Editing a helical minibinder against a bacterial glutaredoxin

The target is a glutaredoxin family protein from Acidobacteriota, possibly one domain of a longer chain.

Target sequence: MIKMYTTTTCSDCRRAKKFLGEQGIAYEEINIEEQEGAAEHVMKINDGKRKVPTFEIGGRAFALSPYDERTLRAELSLNRH

Starting binder: SNAIAYTYLYAYYIIKYMVKKNPNNAEKYIDIIDYYIMEIYDILDHDPTLSKETRKLLKEALKLLIDLAKPLIKSKAQ

Predicted structure:
């Protein structure tokens, strides 16, 4: 299960969603401007910073801001390490 | 002071004007708007010295910028 925390205008989030869609990878998108408590949750993950996109994959949580496809591939184990 | 909030309100009006003049640059304008939105969030999240009035003006600028970007994102997605 993949969760991606986003904002409405987040360009890096749009790039991440495009990649996940192209790979056929399902995810739950949580807009932190719309879901109560989500911004606070993201800030807890990121040392007080409102970083988007922030991913939760299995037991891991991390931001990719700026977005980096190579890093996302690695976190999803899509390439050999 | 309110000066920082008026900077973002001014930026909103400039971007709104530029979008009207060059509607085909949607992706560029979305990126610029997002940059300012994230700056406003950072100020609201971390500046304990903001007056109640400055906070109100920053939240107003934030709403205006988000509302400006929404139709640009929708038209690009279609």

The target's site consists mostly of loop residues: a run from Thr7 to Cys10, then Glu33, Gly48, Lys49, Arg50 and Val52. Its helices add Ser11, Arg14 and Met43. The binder meets this largely polar, positively charged surface with its second and third helices. Every structure and outcome here is a computed prediction, and none has been measured in a laboratory.

The first mutant carries Ile66→Thr, which is predicted to strengthen binding to the target. On the binder's third helix, isoleucine only grazes the target's Glu33, whereas threonine lightly touches the target's Thr8. Such faint contacts explain little, but a smaller side chain with a hydroxyl may suit these polar neighbors. This becomes the best design so far.

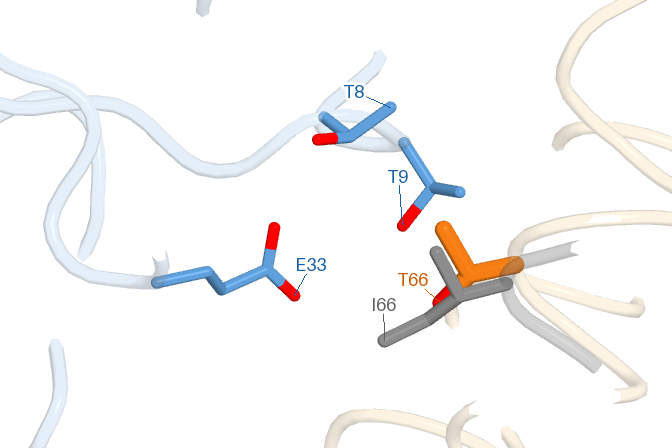
Ile66→Thr near the target's Thr8, Thr9 and Glu33, with the old side chain in gray, the new one in orange and target residues in blue. Dashes in these pictures mark polar contacts in a single prediction; the text goes by what most predictions agree on, which may be fewer bonds.

With Met38→Asp, Tyr41→Gln, His46→Asn and Pro48→Thr applied, predicted binding is greatly reduced. Before the edits, Tyr41 on the second helix hydrogen-bonds to the target's Glu33 and lies against both Glu33 and Arg50. His46 bonds to the backbone of the target's Gly48, Met38 brushes Arg50, and Pro48 sits in a loop without lasting contact. The mutant cannot be placed reliably on the target, and no single edit can be blamed. All four are dropped.

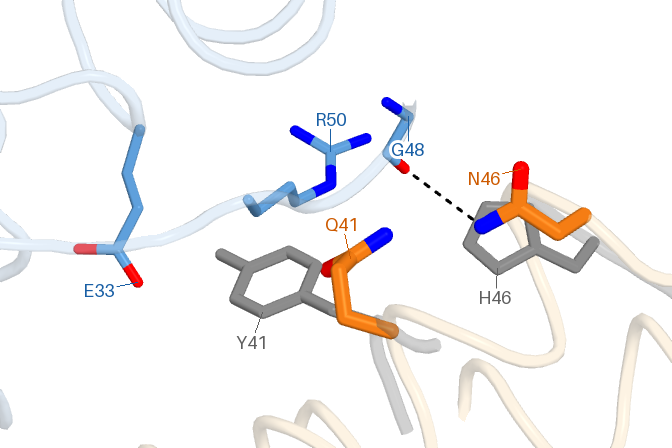
Tyr41→Gln and His46→Asn with the target's Glu33, Gly48 and Arg50.

Grafting Tyr41→Lys alone onto the best design so far sharply loosens its modelled grip. Lysine forms a salt bridge with the target's Glu33 and still rests against Arg50, while the binder's Asp42 gains a salt bridge to the target's Lys49. These charge pairs apparently cannot replace a broad aromatic ring, and lysine also brings a positive charge close to Arg50. Tyrosine stays.

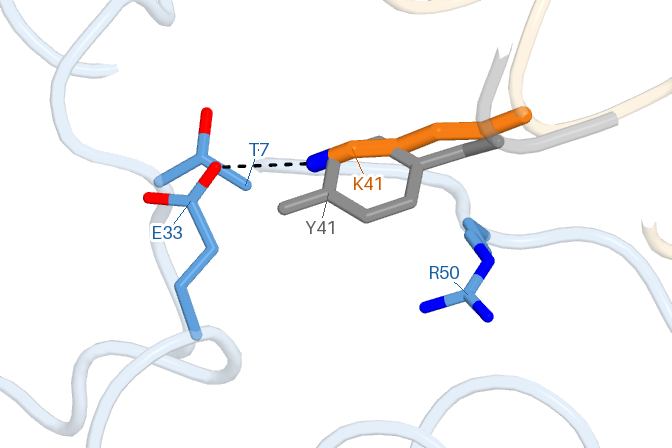
Tyr41→Lys beside the target's Thr7, Glu33 and Arg50.

The combination Asp34→Tyr, Ile37→Val, Tyr41→Phe and His46→Lys greatly weakens predicted binding, leaving no dependable bound structure. On the second helix, Asp34 normally hydrogen-bonds to the target's Thr9 and nestles against Thr9 and Cys10, with Ile37 also covering Thr9. A bulky ring at 34 may crowd this loop, and phenylalanine lacks the hydroxyl that bonds to Glu33. Their separate effects are unknown, and the set is discarded.

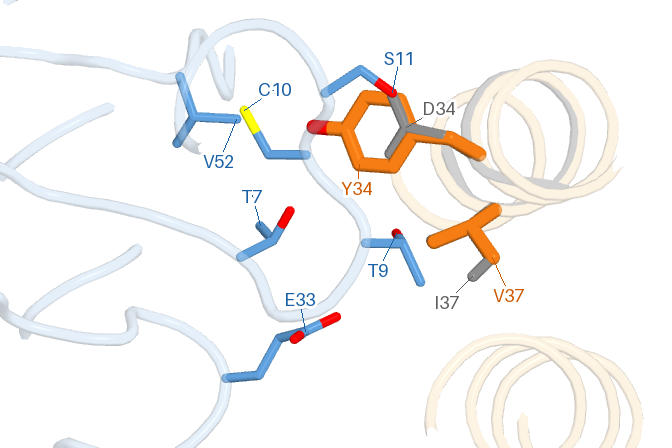
Asp34→Tyr and Ile37→Val, laid onto the earlier design's pose, near the target's Thr9, Cys10 and Glu33.

With Asp45→Tyr applied, binding is expected to be much reduced. Asp45, late in the second helix, forms a salt bridge with the target's Arg50. Tyrosine removes the negative charge and adds bulk, and the prediction no longer settles on a binding position. Either change could be responsible, and aspartate is retained.

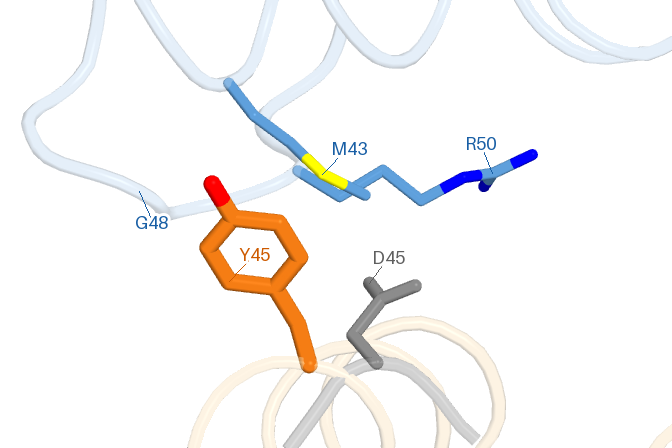
Asp45→Tyr near the target's Met43, Gly48 and Arg50.

Adding Met38→Asp, Tyr41→Ile, His46→Asp and Glu60→Ile to the best design so far severely loosens its predicted grip, and its placement becomes uncertain. Glu60 has no stable contact to lose, but the other three face the target's Glu33, Gly48 and Arg50. Extra acids might seem a good match for arginine, yet they come with the loss of Tyr41's ring and hydroxyl. None of the edits is kept.

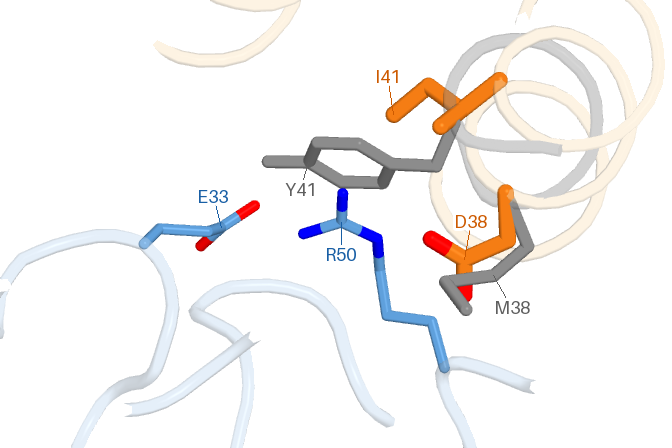
Met38→Asp and Tyr41→Ile, laid onto the earlier design's pose, with the target's Glu33 and Arg50.

Together, Glu27→Leu, Asp34→Glu, Tyr41→His and Asp45→Arg greatly weaken computed binding. The edits remove the acids that pair with the target's Arg14 and Arg50, lengthen the side chain at Thr9 and shrink the ring at Glu33. No trustworthy complex emerges. Repulsion between the new Arg45 and the target's Arg50 is one plausible cause among several, and the mutant is set aside.

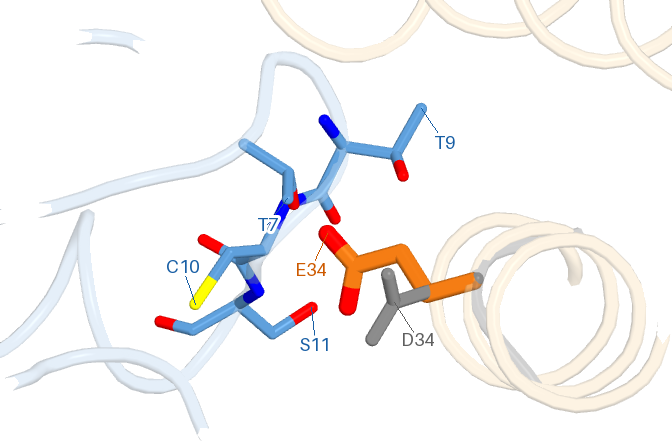
Asp34→Glu, laid onto the earlier design's pose, beside the target's Thr7, Thr9, Cys10 and Ser11.

With Ile73→Lys applied, modelled binding falls steeply. Ile73 reaches from the third helix to press against the target's Thr9, and with lysine there the binder finds no convincing position. A branched, nonpolar side chain probably covers that threonine better than a flexible, charged one. Isoleucine remains.

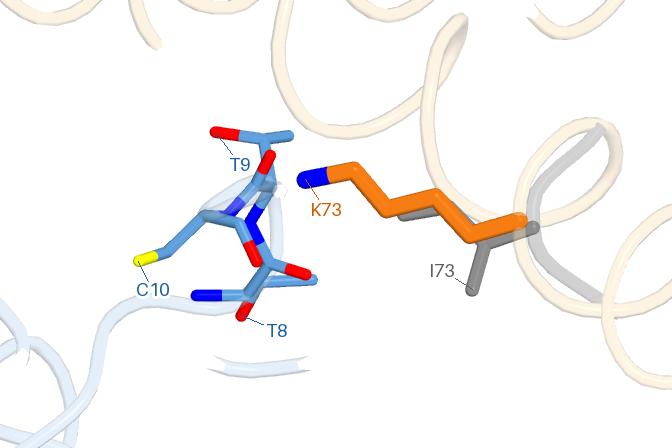
Ile73→Lys, laid onto the earlier design's pose, near the target's Thr8, Thr9 and Cys10.

Introducing Met38→Ser into the best design so far loosens its predicted grip. Methionine just reaches the target's Arg50, while serine makes no lasting contact. Even light cover from a long nonpolar side chain seems to help here, so methionine is kept.

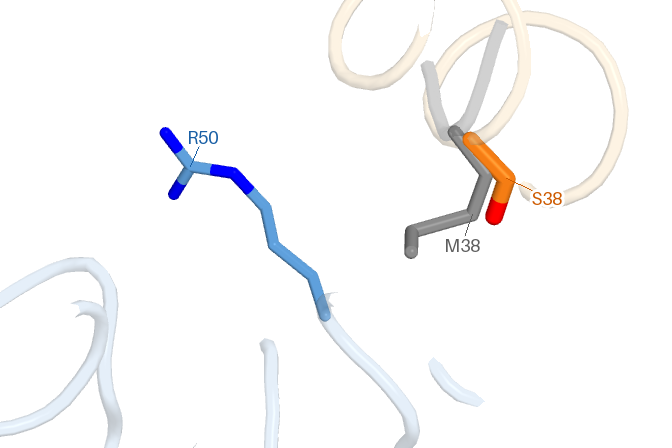
Met38→Ser beside the target's Arg50.

The set Asp34→Tyr, Ile37→Leu, Tyr41→Asp and Asp45→Glu is predicted to weaken binding greatly, with no reliable docked arrangement. The first two edits reshape the binder's contacts with the target's Thr9. The third puts an acid where tyrosine bonded to the target's acidic Glu33, and the last lengthens the partner of Arg50. Crowding and charge repulsion could both contribute, and nothing is carried forward.

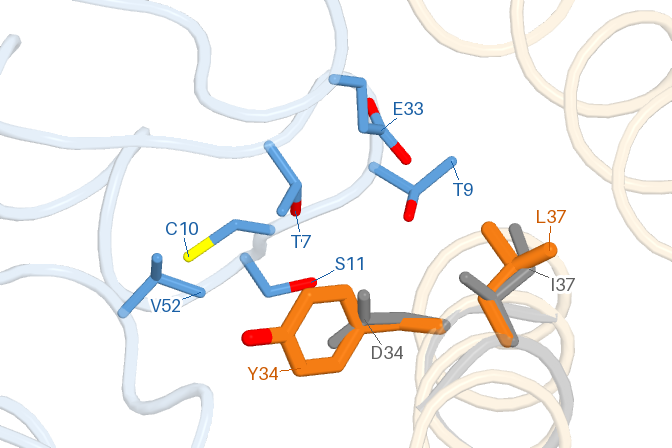
Asp34→Tyr and Ile37→Leu, laid onto the earlier design's pose, near the target's Thr9, Cys10 and Glu33.

With Thr66→Val applied, binding is presumably reduced in the model. Valine gives up the light touch on the target's Thr8 and grazes Glu33, as isoleucine did, although the binder's Asp45 gains packing against Arg50. Valine is nearly threonine's shape with a methyl in place of the hydroxyl, which suggests that polarity, more than size, explains threonine's advantage. Thr66 stays.

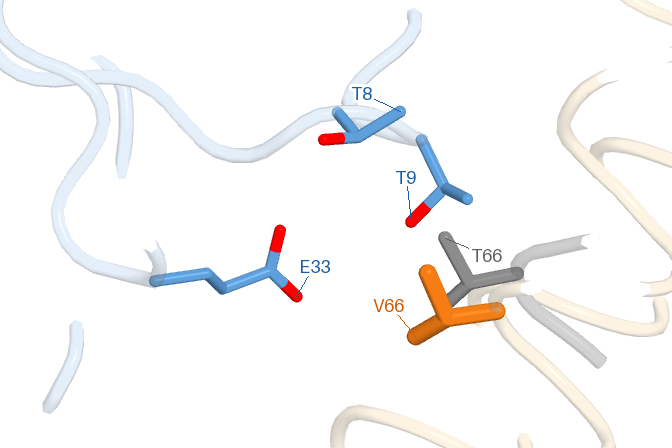
Thr66→Val near the target's Thr8, Thr9 and Glu33.

Placing Tyr41→Gly in the best design so far drastically loosens its computed grip, and the complex becomes ill-defined. Glycine has no side chain to bond to the target's Glu33 or lie against Arg50, and it also tends to destabilize helices. As with lysine, the result points to the value of the tyrosine, which is retained.

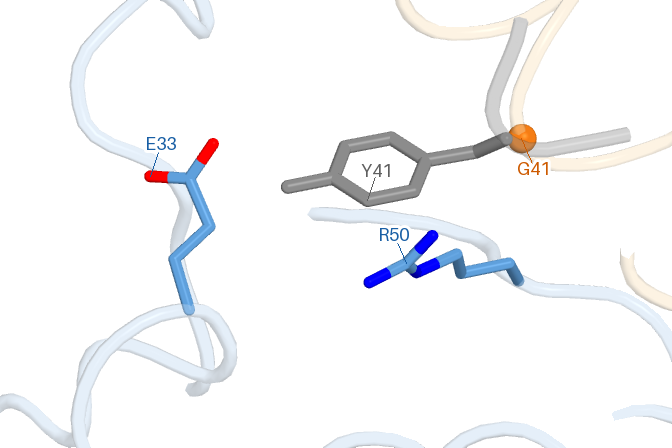
Tyr41→Gly with the target's Glu33 and Arg50.

A mutant combining Thr7→Ile, Ile14→Lys, Asp34→Asn and Lys76→Leu shows stronger predicted binding. The binder's positions 7 and 14, on its first helix, make no regular contact before or after. Asn34 keeps the hydrogen bond and packing with the target's Thr9 but loses Cys10. Leu76, on the third helix, newly brushes the target's Arg14, and Asp45 gains packing against Arg50. Removing a lysine near Arg14 may help, but no edit can be credited alone. All four enter the best design so far.

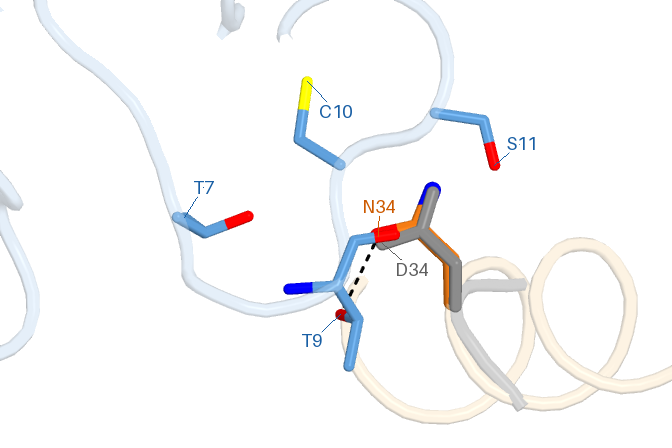
Asp34→Asn beside the target's Thr7, Thr9, Cys10 and Ser11.

With Glu27→Arg, Asn34→Tyr, Asp45→Glu and Leu76→Tyr applied, expected binding is greatly reduced, and no credible placement remains. Glu27 had lightly touched the target's Arg14 and Arg15, so arginine there sets like charges together. The other edits enlarge the side chains facing the target's Thr9, Arg50 and Arg14. Tyrosine at 34 again accompanies a large loss, though it is never tested alone. The edits are discarded.

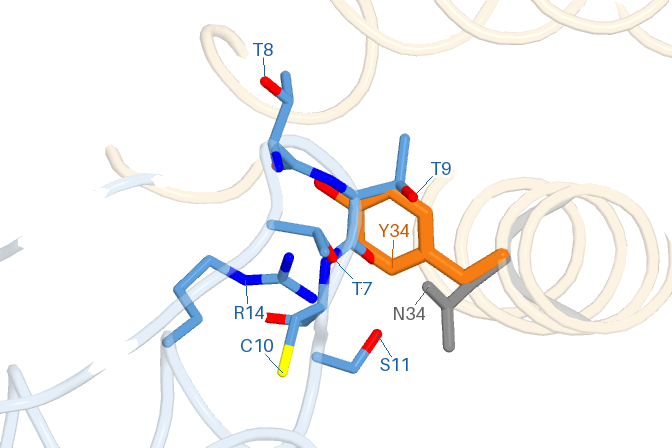
Asn34→Tyr, laid onto the earlier design's pose, near the target's Thr9, Cys10, Ser11 and Arg14.

Grafting Asn34→Asp, Met38→Ser, Lys52→Thr and Thr66→Gln onto the best design so far loosens its modelled grip. Asp34 holds the target's Thr9 as asparagine did, and position 52 stays out of contact. Gln66 trades packing on the target's Thr8 for a hydrogen bond to Glu33, while Ser38 loses Arg50. The serine edit was unfavorable alone and is a likely contributor. This mutant is not kept.

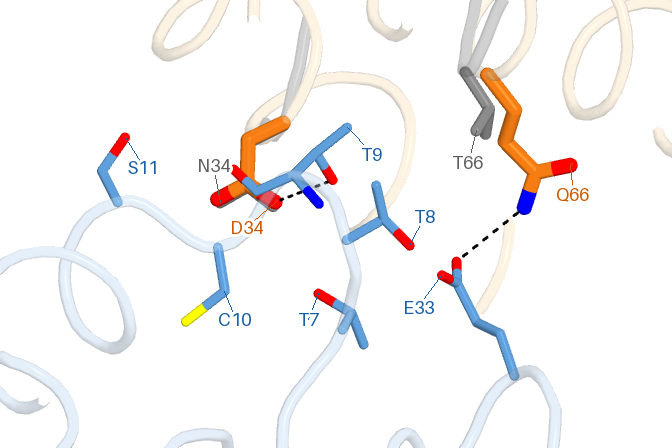
Asn34→Asp and Thr66→Gln with the target's Thr8, Thr9 and Glu33.

Making Ala11→Leu, Ala26→Lys, Asn34→Asp and Lys52→Pro together strengthens predicted binding. Asp34 keeps its hold on the target's Thr9, packs against Cys10 and adds a hydrogen bond to the backbone of Ser11, a natural partner for a carboxylate. Elsewhere, Asp45 loses its packing on Arg50, and Ile73 its packing on Thr8. The other edited positions have no steady contacts but could affect the binder's fold, so the gain belongs to the group. This is now the best design so far.

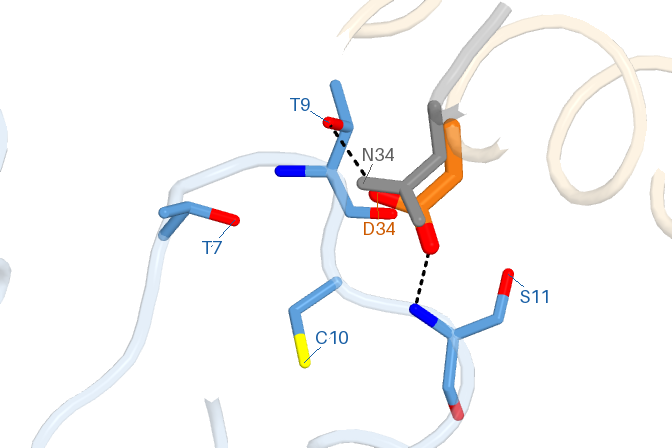
Asn34→Asp beside the target's Thr7, Thr9, Cys10 and Ser11.

With Asn2→Pro, Glu53→Ile, Glu60→Ile and Pro71→Ala applied, computed binding is much reduced. None of these positions, one near the binder's start and three on its third helix, contacts the target steadily. Yet Asp31 loses its salt bridge to the target's Arg14, and Asp34 loses Cys10 and Ser11. New contacts from Asp42 to Lys49, Asp45 to Arg50 and Ala69 to Thr9 do not compensate. The edits may shift the helices indirectly, and they are dropped.

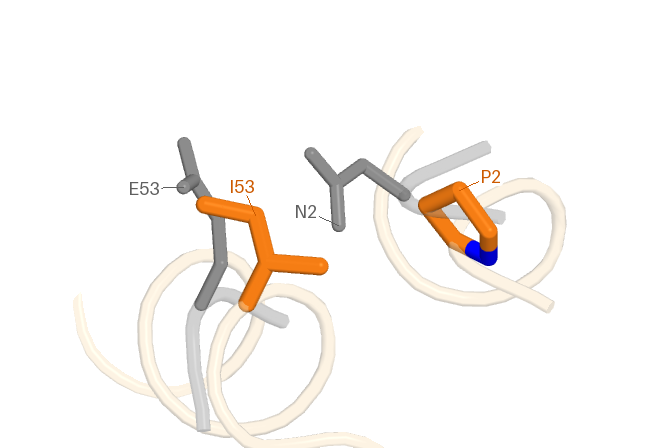
Asn2→Pro and Glu53→Ile, with no target residue close enough to be drawn.

Putting Asp34→Met into the best design so far greatly loosens its predicted grip, and the binder can no longer be positioned with confidence. Methionine is longer and cannot reproduce aspartate's hydrogen bonds to the target's Thr9 and Ser11. Since asparagine was tolerated, a short polar side chain seems more essential than the charge itself. Aspartate stays.

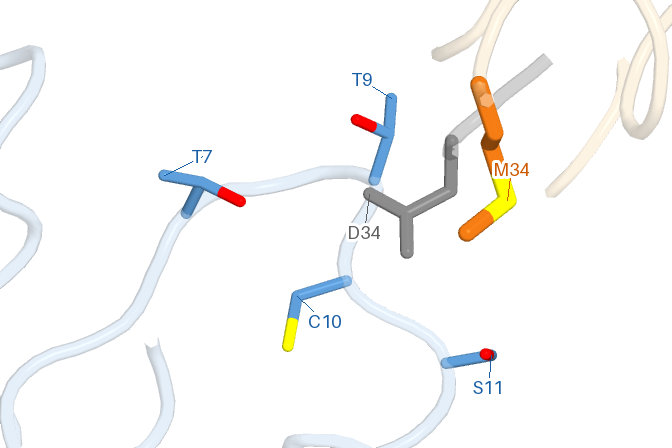
Asp34→Met beside the target's Thr7, Thr9, Cys10 and Ser11.

The overall best design carries Thr7→Ile, Ala11→Leu, Ile14→Lys, Ala26→Lys, Lys52→Pro, Ile66→Thr and Lys76→Leu, with position 34 back at aspartate. It is predicted to bind far better than the starting binder, and its interface is modelled with confidence.

Final binder: SNAIAYIYLYLYYKIKYMVKKNPNNKEKYIDIIDYYIMEIYDILDHDPTLSPETRKLLKEALKLLTDLAKPLIKSLAQ

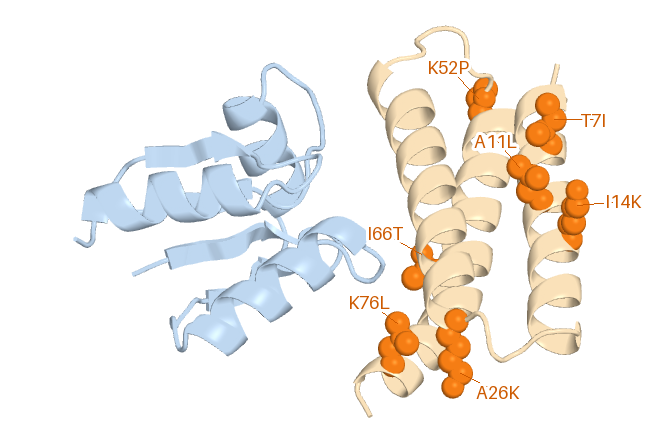
The whole final complex, with the target in pale blue, the binder in pale orange and side chains that differ from the start as orange spheres.

For this target, the predictions favor a binder that holds the loop around Thr9 with a short hydrogen-bonding side chain at 34, aspartate in the best design, supported by Ile37 and Ile73. They favor threonine over valine or isoleucine at 66, where it joins Lys70 against the target's Thr8. Tyr41 supplies a ring and hydroxyl for the target's Glu33 and Arg50, Asp45 pairs with Arg50, and Met38 covers Arg50 and Val52. Glu27 and Asp31 meet the target's Arg14, and His46 bonds to the Gly48 backbone, though none of these three was varied alone.

The predictions argue against long or bulky side chains at 34, replacing Tyr41, trading Asp45 for tyrosine, shortening Met38 to serine or putting lysine at 73. Less directly, they discourage positive charges facing the target's arginines. Positions away from the interface also need care, since editing them can disturb the modelled contacts.